A lysine sits in a loop just past the end of a helix, with side chains from two binder helices gathered around it. It belongs to our target, a Cro/C1-type helix-turn-helix domain protein, and facing it is a minibinder of 94 residues. Every structure and every effect on binding here is computed, and none is measured.

Here is the target: MTTTYKKARLRAKLKLADASEIIGIDEKDLGRIEKGIVKPSLFILKRMAYKYRVTTDYLLGVQL

And here is the starting binder: SEARRRAIEAQAIRLVDILVDQAAGDGDFTPEDQEVIAEVHEEFIRTLSGGEKRIYERALAERRARLLADPRIRPLFDNPNVQEVLRRVGRALQ

Computed backbone of the complex, before any changes:
């Protein structure tokens, strides 16, 4: 099942590498967040919300 | 306008590049991922005039042809989720 982190990125029409660059984390870490292996820090969560143009509630609302 | 033409071409290029990124990545490229990609690009295409659809279509074909020339990338287009997105987008461009 696709995580909300990954859905937000795909809806923003961003490759993994491009998203990691604008968020400011490496590509491997973004991949692990999208797989649900690790939680983003609050700082990174806020940048994801801003860069993907979604709310932090959206990103956190469906974590499986 | 020139800016709008470039924006349309950029969207077509983004579609192809995202499909290759998903097919090449370490993670799964799932049917759910394919549905998300197809949906967002279909939504954009529905805002285009007939002439604008031809701009999108040409840019998509040119980008795809360029990537198919690379033997490391070419097999990624055989991915069934890549093919399904391209099929749906192709129908939306009609």

That lysine is the target's K13. The helix before it offers the positively charged K6, K7, R9 and R11 around a nonpolar L10. Mutations are always in the binder, and we compare each variant with the reference, the best design so far.

We begin with I18W+Q22D, in the binder's first helix. I18 lies against the target's K13 and L14, while Q22 hydrogen-bonds to R9 and touches L10. The pair is predicted to weaken binding greatly. The binder can no longer be placed reliably, so we have no new contacts to read, but tryptophan may be too bulky here.

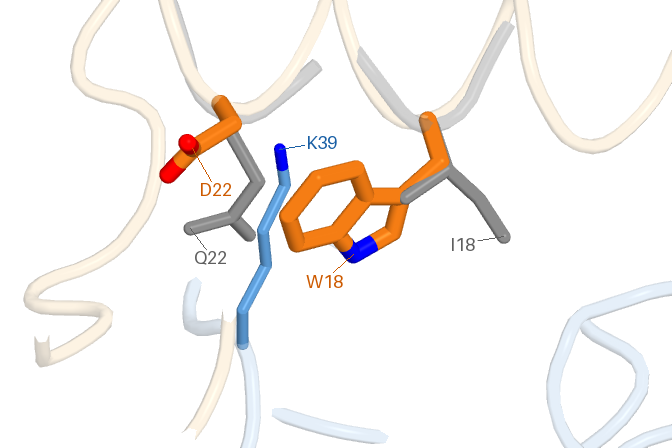
I18W+Q22D near target K39, with the old binder laid onto the new pose, old side chains in gray, new ones in orange and target residues in blue. Each close-up shows one of several predicted models, with close polar atoms joined by dashes; the discussion ignores those that don't recur across predictions.

Now take Q22E+V40A. Q22 again starts against the target's R9 and L10, and V40, in the second helix, touches K13. This variant is expected to be a stronger binder, and it becomes the reference. E22 forms salt bridges with the target's K6 and R9, and A40 meets R11 and K13, although the binder's E39 loses its salt bridge to R11. An acid between two positive charges is a plausible source of the gain, but we cannot separate it from the alanine.

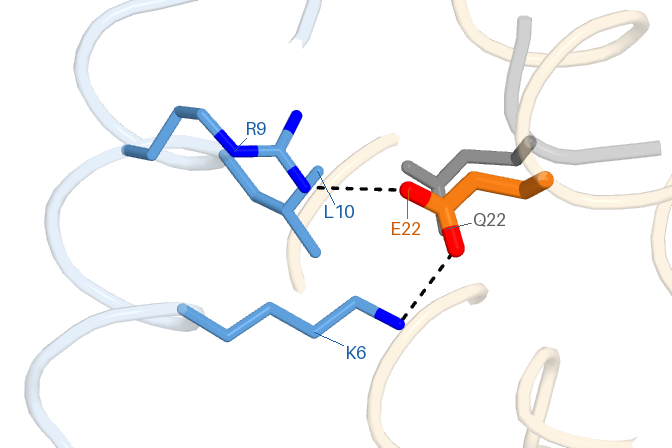
Q22E with the target's K6, R9 and L10.

I18Y+V36L changes a nonpolar residue in each of those helices. I18 touches the target's K13, L14 and K15, and V36 rests on K7, L10 and R11. Together they are predicted to impair binding severely, and no dependable arrangement emerges. Both replacements are larger, so crowding is a reasonable guess.

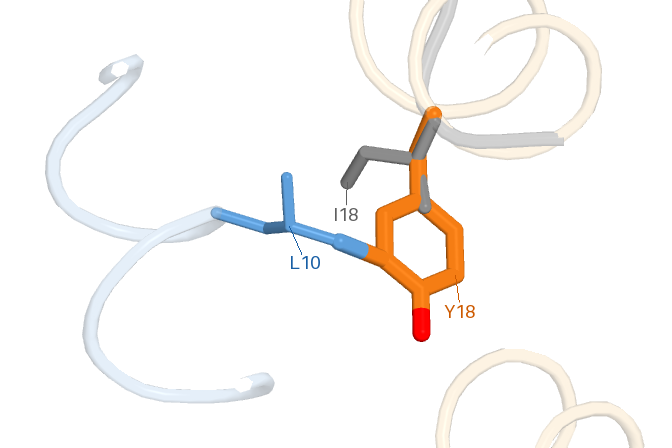
I18Y near target L10, with the old binder superimposed on the new pose.

In Q11F+R14H, we replace a glutamine that touches the target's K13 and an arginine that only grazes K13 and L14. The result is expected to be a much weaker binder, with its position on the target uncertain. Perhaps rigid rings suit this loop less well than flexible polar chains do.

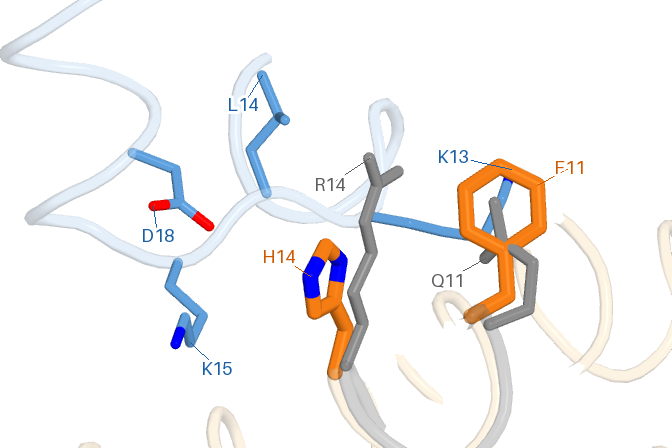
Q11F+R14H with the target's K13, L14, K15 and D18.

D33Q+V36D+A40D works along the second helix. D33 hydrogen-bonds to the target's T2, pairs with K6 and touches L10; V36 covers K7, L10 and R11; A40 meets R11 and K13. This set is predicted to weaken binding sharply, leaving no trustworthy model of the complex. Even on a positive target, removing a paired acid and pressing a new one against a leucine would probably be costly.

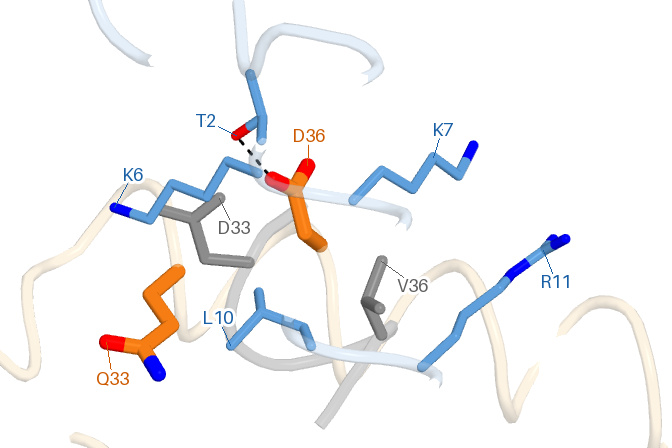
D33Q and V36D with the target's T2, K6, K7, L10 and R11.

What about V36I+R87A? V36 sits on the target's K7, L10 and R11, while R87, in the fifth helix, has no lasting contact with the target. Binding is predicted to be essentially unchanged, and we keep the reference. I36 still touches K7 and L10, though not R11, which suggests that a similar branched side chain is tolerated.

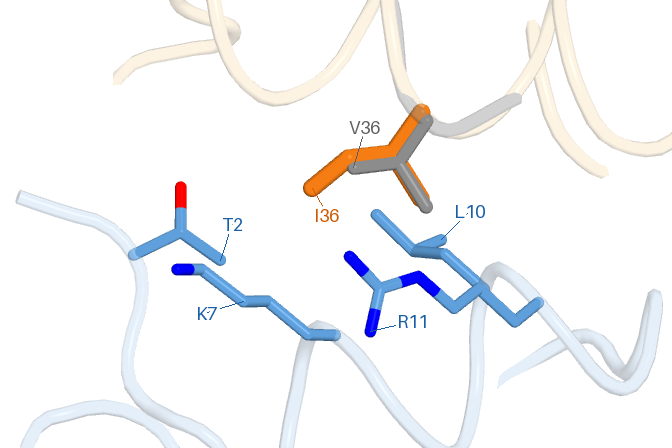
V36I among the target's T2, K7, L10 and R11.

Next comes I37L+H41Y, in the second helix, where I37 contacts the target's L10 and H41 contacts K13. The pair is predicted to improve binding, and both mutations are carried forward. Each new residue keeps the same partner, and the binder's R14 gains a hydrogen bond to the backbone of K13. Tyrosine may give the lysine's long carbon chain a broader surface, or leucine may fit L10 more snugly.

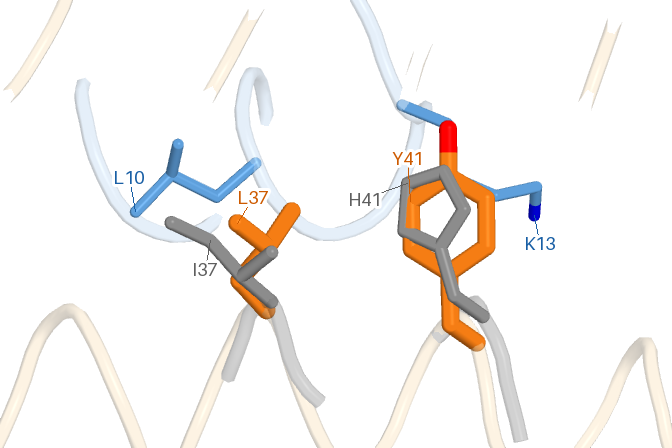
I37L+H41Y beside the target's L10 and K13.

E2A+L37I changes E2, which has no steady partner on the target, and returns L37, lying on the target's L10, to isoleucine. This is expected to be a weaker binder. I37 still reaches L10, but the binder's Q11, D33 and A40 lose packing against K13, T2 and R11, respectively. Leucine may seat the helix better in this setting, though the loss of E2 could also matter.

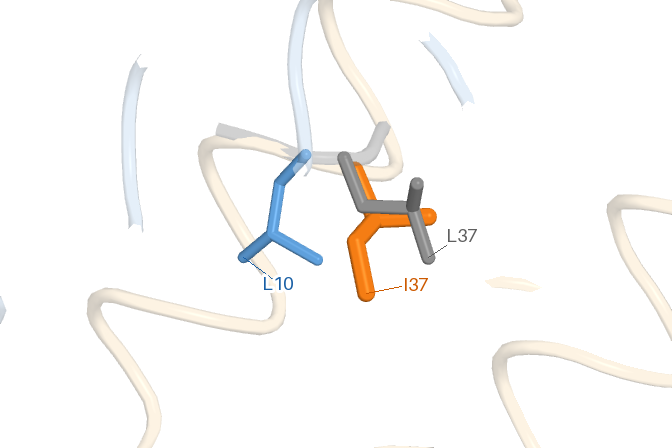
L37I against the target's L10.

With R14Y+Y41W, we replace the arginine bonded to the backbone of the target's K13 and the tyrosine resting on that lysine. The change is predicted to impair binding. Yet Y14 touches the target's L14, K15 and D18, hydrogen-bonding to D18 and the K15 backbone, and W41 stays on K13. The binder's Q11 does slip off K13, but the contacts do not readily explain this outcome.

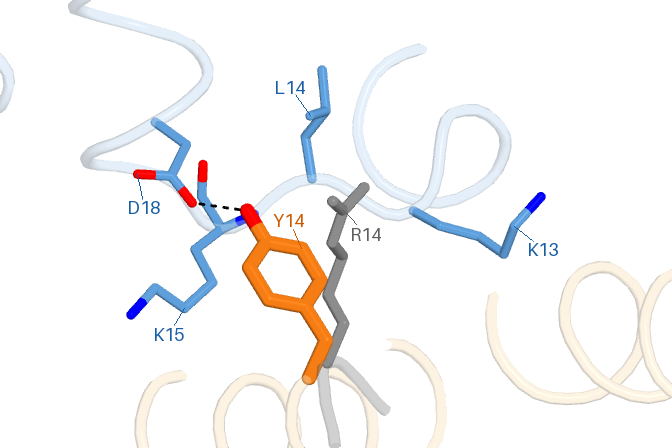
R14Y with the target's K13, L14, K15 and D18.

Consider Q11E+I18F+A40Q. All three original residues touch the target's K13, with I18 also reaching L14 and K15, and A40 reaching R11. The variant is expected to be a far weaker binder. E11 does form a salt bridge with K13, and the binder's D21 gains one with K15. But F18 now lies on L10, K13 and L14, Q40 keeps only R11, and the binder's R14 loses its backbone hydrogen bond. The larger side chains may disturb the fit by more than the charge pairs repay.

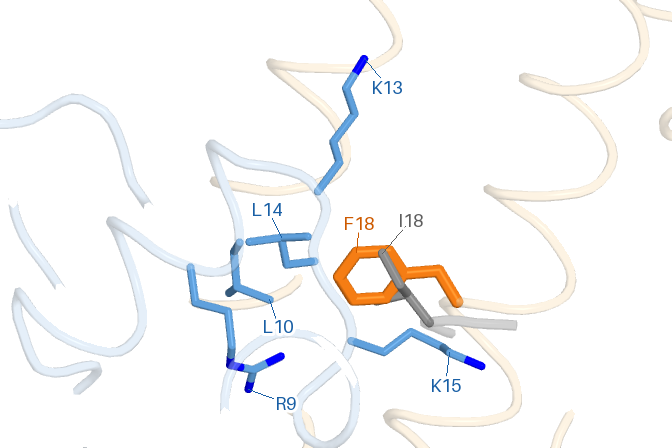
I18F with the target's R9, L10, K13, L14 and K15.

E32R+D33E takes us toward the target's amino terminus. Both binder acids hydrogen-bond to T2, with E32 forming a salt bridge to K7 and D33 one to K6. The mutations are predicted to weaken binding greatly. E33 preserves the aspartate's contacts, whereas R32 loses its hold on T2 and brings a positive charge close to K7. Repulsion in place of attraction is the likely problem.

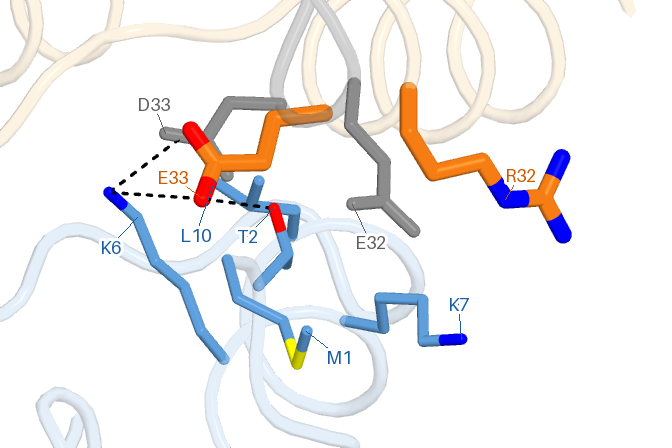
E32R+D33E with the target's M1, T2, K6, K7 and L10.

In R14E+E32N, the arginine starts out bonded to the target's K13 backbone, and the glutamate to T2 and K7. This pair is predicted to impair binding heavily. E14 ends up near the target's D18, acid beside acid, and N32 only brushes T2 and K7. Either the repulsion or the missing salt bridge could account for it.

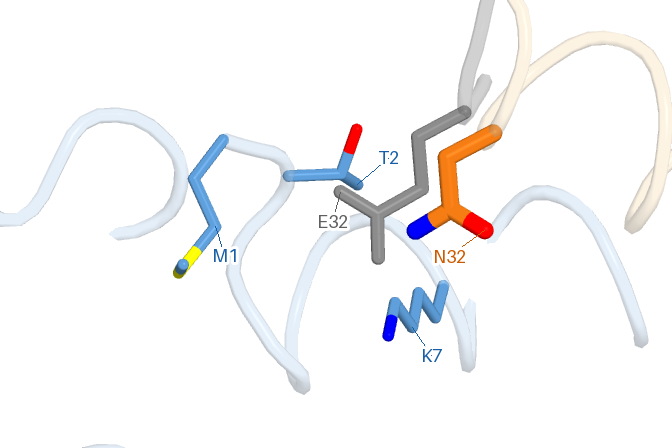
E32N with the target's M1, T2 and K7.

Q11N+E32W shortens the glutamine touching the target's K13 and puts a large ring where E32 holds T2 and K7. It is expected to be a much weaker binder. N11 scarcely reaches K13, and W32 leans on the target's M1 instead of T2 and K7. That nonpolar contact seems a poor substitute for a hydrogen bond and a charge pair.

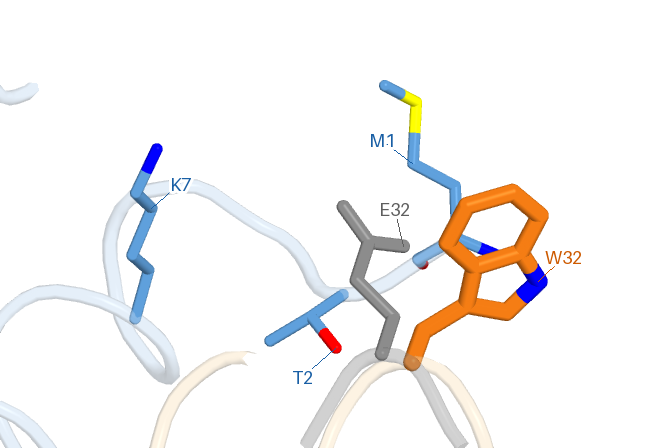
E32W beside the target's M1, T2 and K7.

Then we have D21H+Y41L. D21 makes only glancing contact with the target's K15, and Y41 lies against K13. The combination is predicted to weaken binding substantially. H21 settles against K15 and L41 still touches K13, while the binder's Q11 loses that lysine. The contacts leave the size of the drop unexplained, though giving up an acid near one lysine and a ring beside another may contribute.

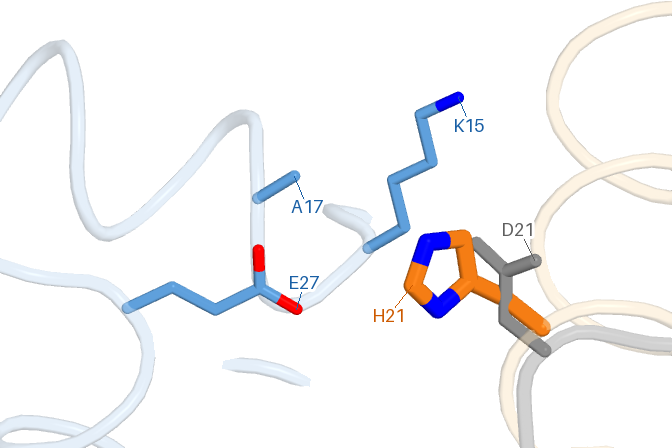
D21H with the target's K15, A17 and E27.

D26S+Y41R replaces a loop aspartate paired with the target's K35, along with the tyrosine on K13. This variant is expected to be a far weaker binder, and its placement is too uncertain to interpret. We can suspect both the removed salt bridge and the positive charge introduced beside K13.

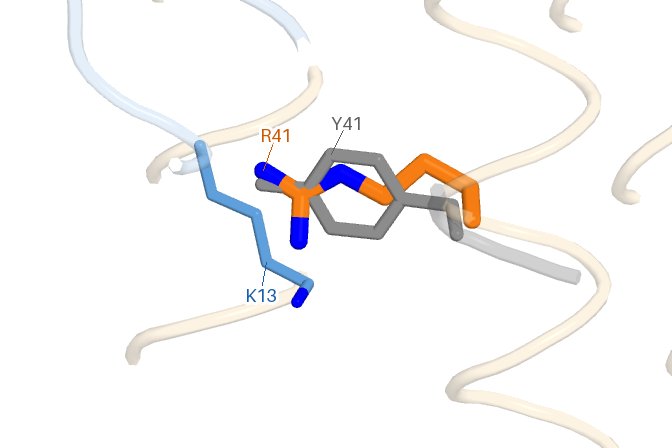
Y41R with the target's K13.

Now Q11D+L37I+V85A. Q11 touches the target's K13, L37 touches L10, and V85, in the fifth helix, makes no consistent target contact. The set is predicted to strengthen binding, and all three mutations enter the reference. D11 forms a salt bridge with K13, I37 stays on L10, and A85 remains without a target partner. The binder's R14 trades its backbone hydrogen bond for packing against K13. Because L37I appeared earlier in a variant predicted to be weaker, the new charge pair is the more appealing explanation, although nothing isolates it from V85A.

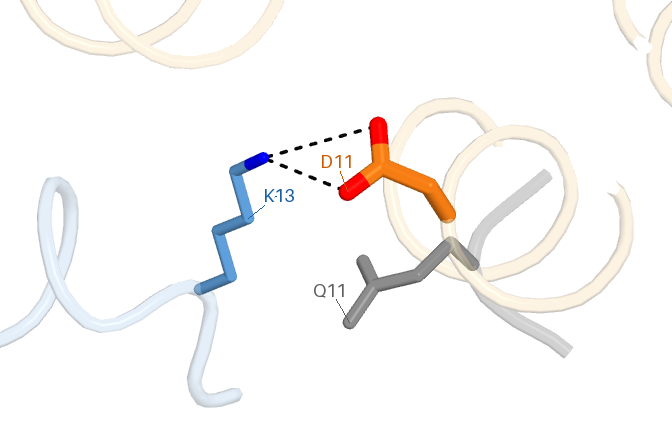
Q11D with the target's K13.

D11E+Y41R lengthens the acid paired with the target's K13 and replaces the tyrosine lying against the same lysine. It is predicted to impair binding severely, with no reliable bound arrangement. Both variants containing Y41R behave this way, which points toward repulsion from K13, though the longer acid may share the blame.

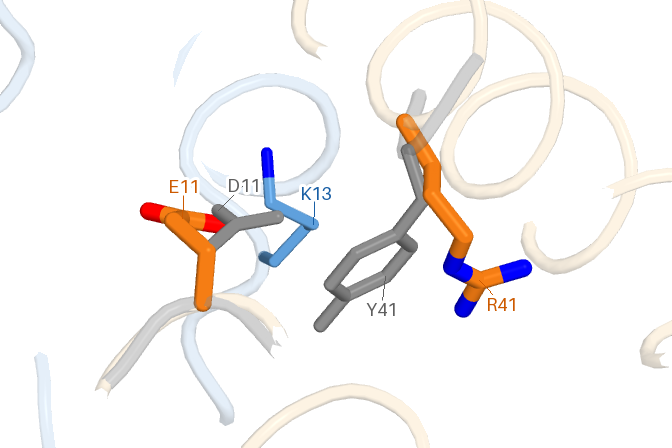
D11E+Y41R near target K13, with the old binder overlaid on the new pose.

So the best design overall carries Q11D+Q22E+V40A+H41Y+V85A, with position 37 back at its original isoleucine. It is expected to be a far stronger binder than the starting design, and its interface is modelled with confidence.

Here is its sequence: SEARRRAIEADAIRLVDILVDEAAGDGDFTPEDQEVIAEAYEEFIRTLSGGEKRIYERALAERRARLLADPRIRPLFDNPNVQEALRRVGRALQ

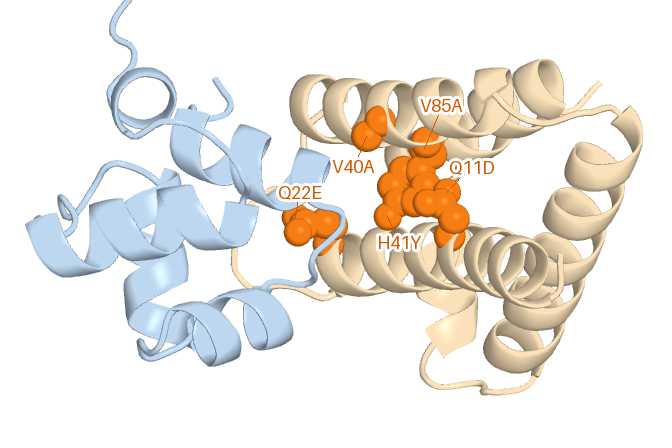
The whole final complex, with the target in pale blue, the binder in pale orange and side chains that differ from the start as orange spheres.

What does this target want from a binder? The predictions favor acids placed to meet its positive charges: the binder's D11 at K13, E22 at K6 and R9, E32 at K7, and D33 at K6, with E32 and D33 also hydrogen-bonding to T2. Between them, they favor modest, branched nonpolar side chains, with I18 against the target's K13 and L14, and valine or isoleucine at 36 and isoleucine or leucine at 37 over L10. Along the target's loop, they favor keeping the binder's Y41 and R14 beside K13 and D21 beside K15, with a small residue at 40.

They argue against aromatic bulk at binder position 18, a positive charge at 32 or 41, an acid at 14 or 36, and giving up the glutamate at 32. Since these mutations all come in combinations, take each preference as an inference from the whole series.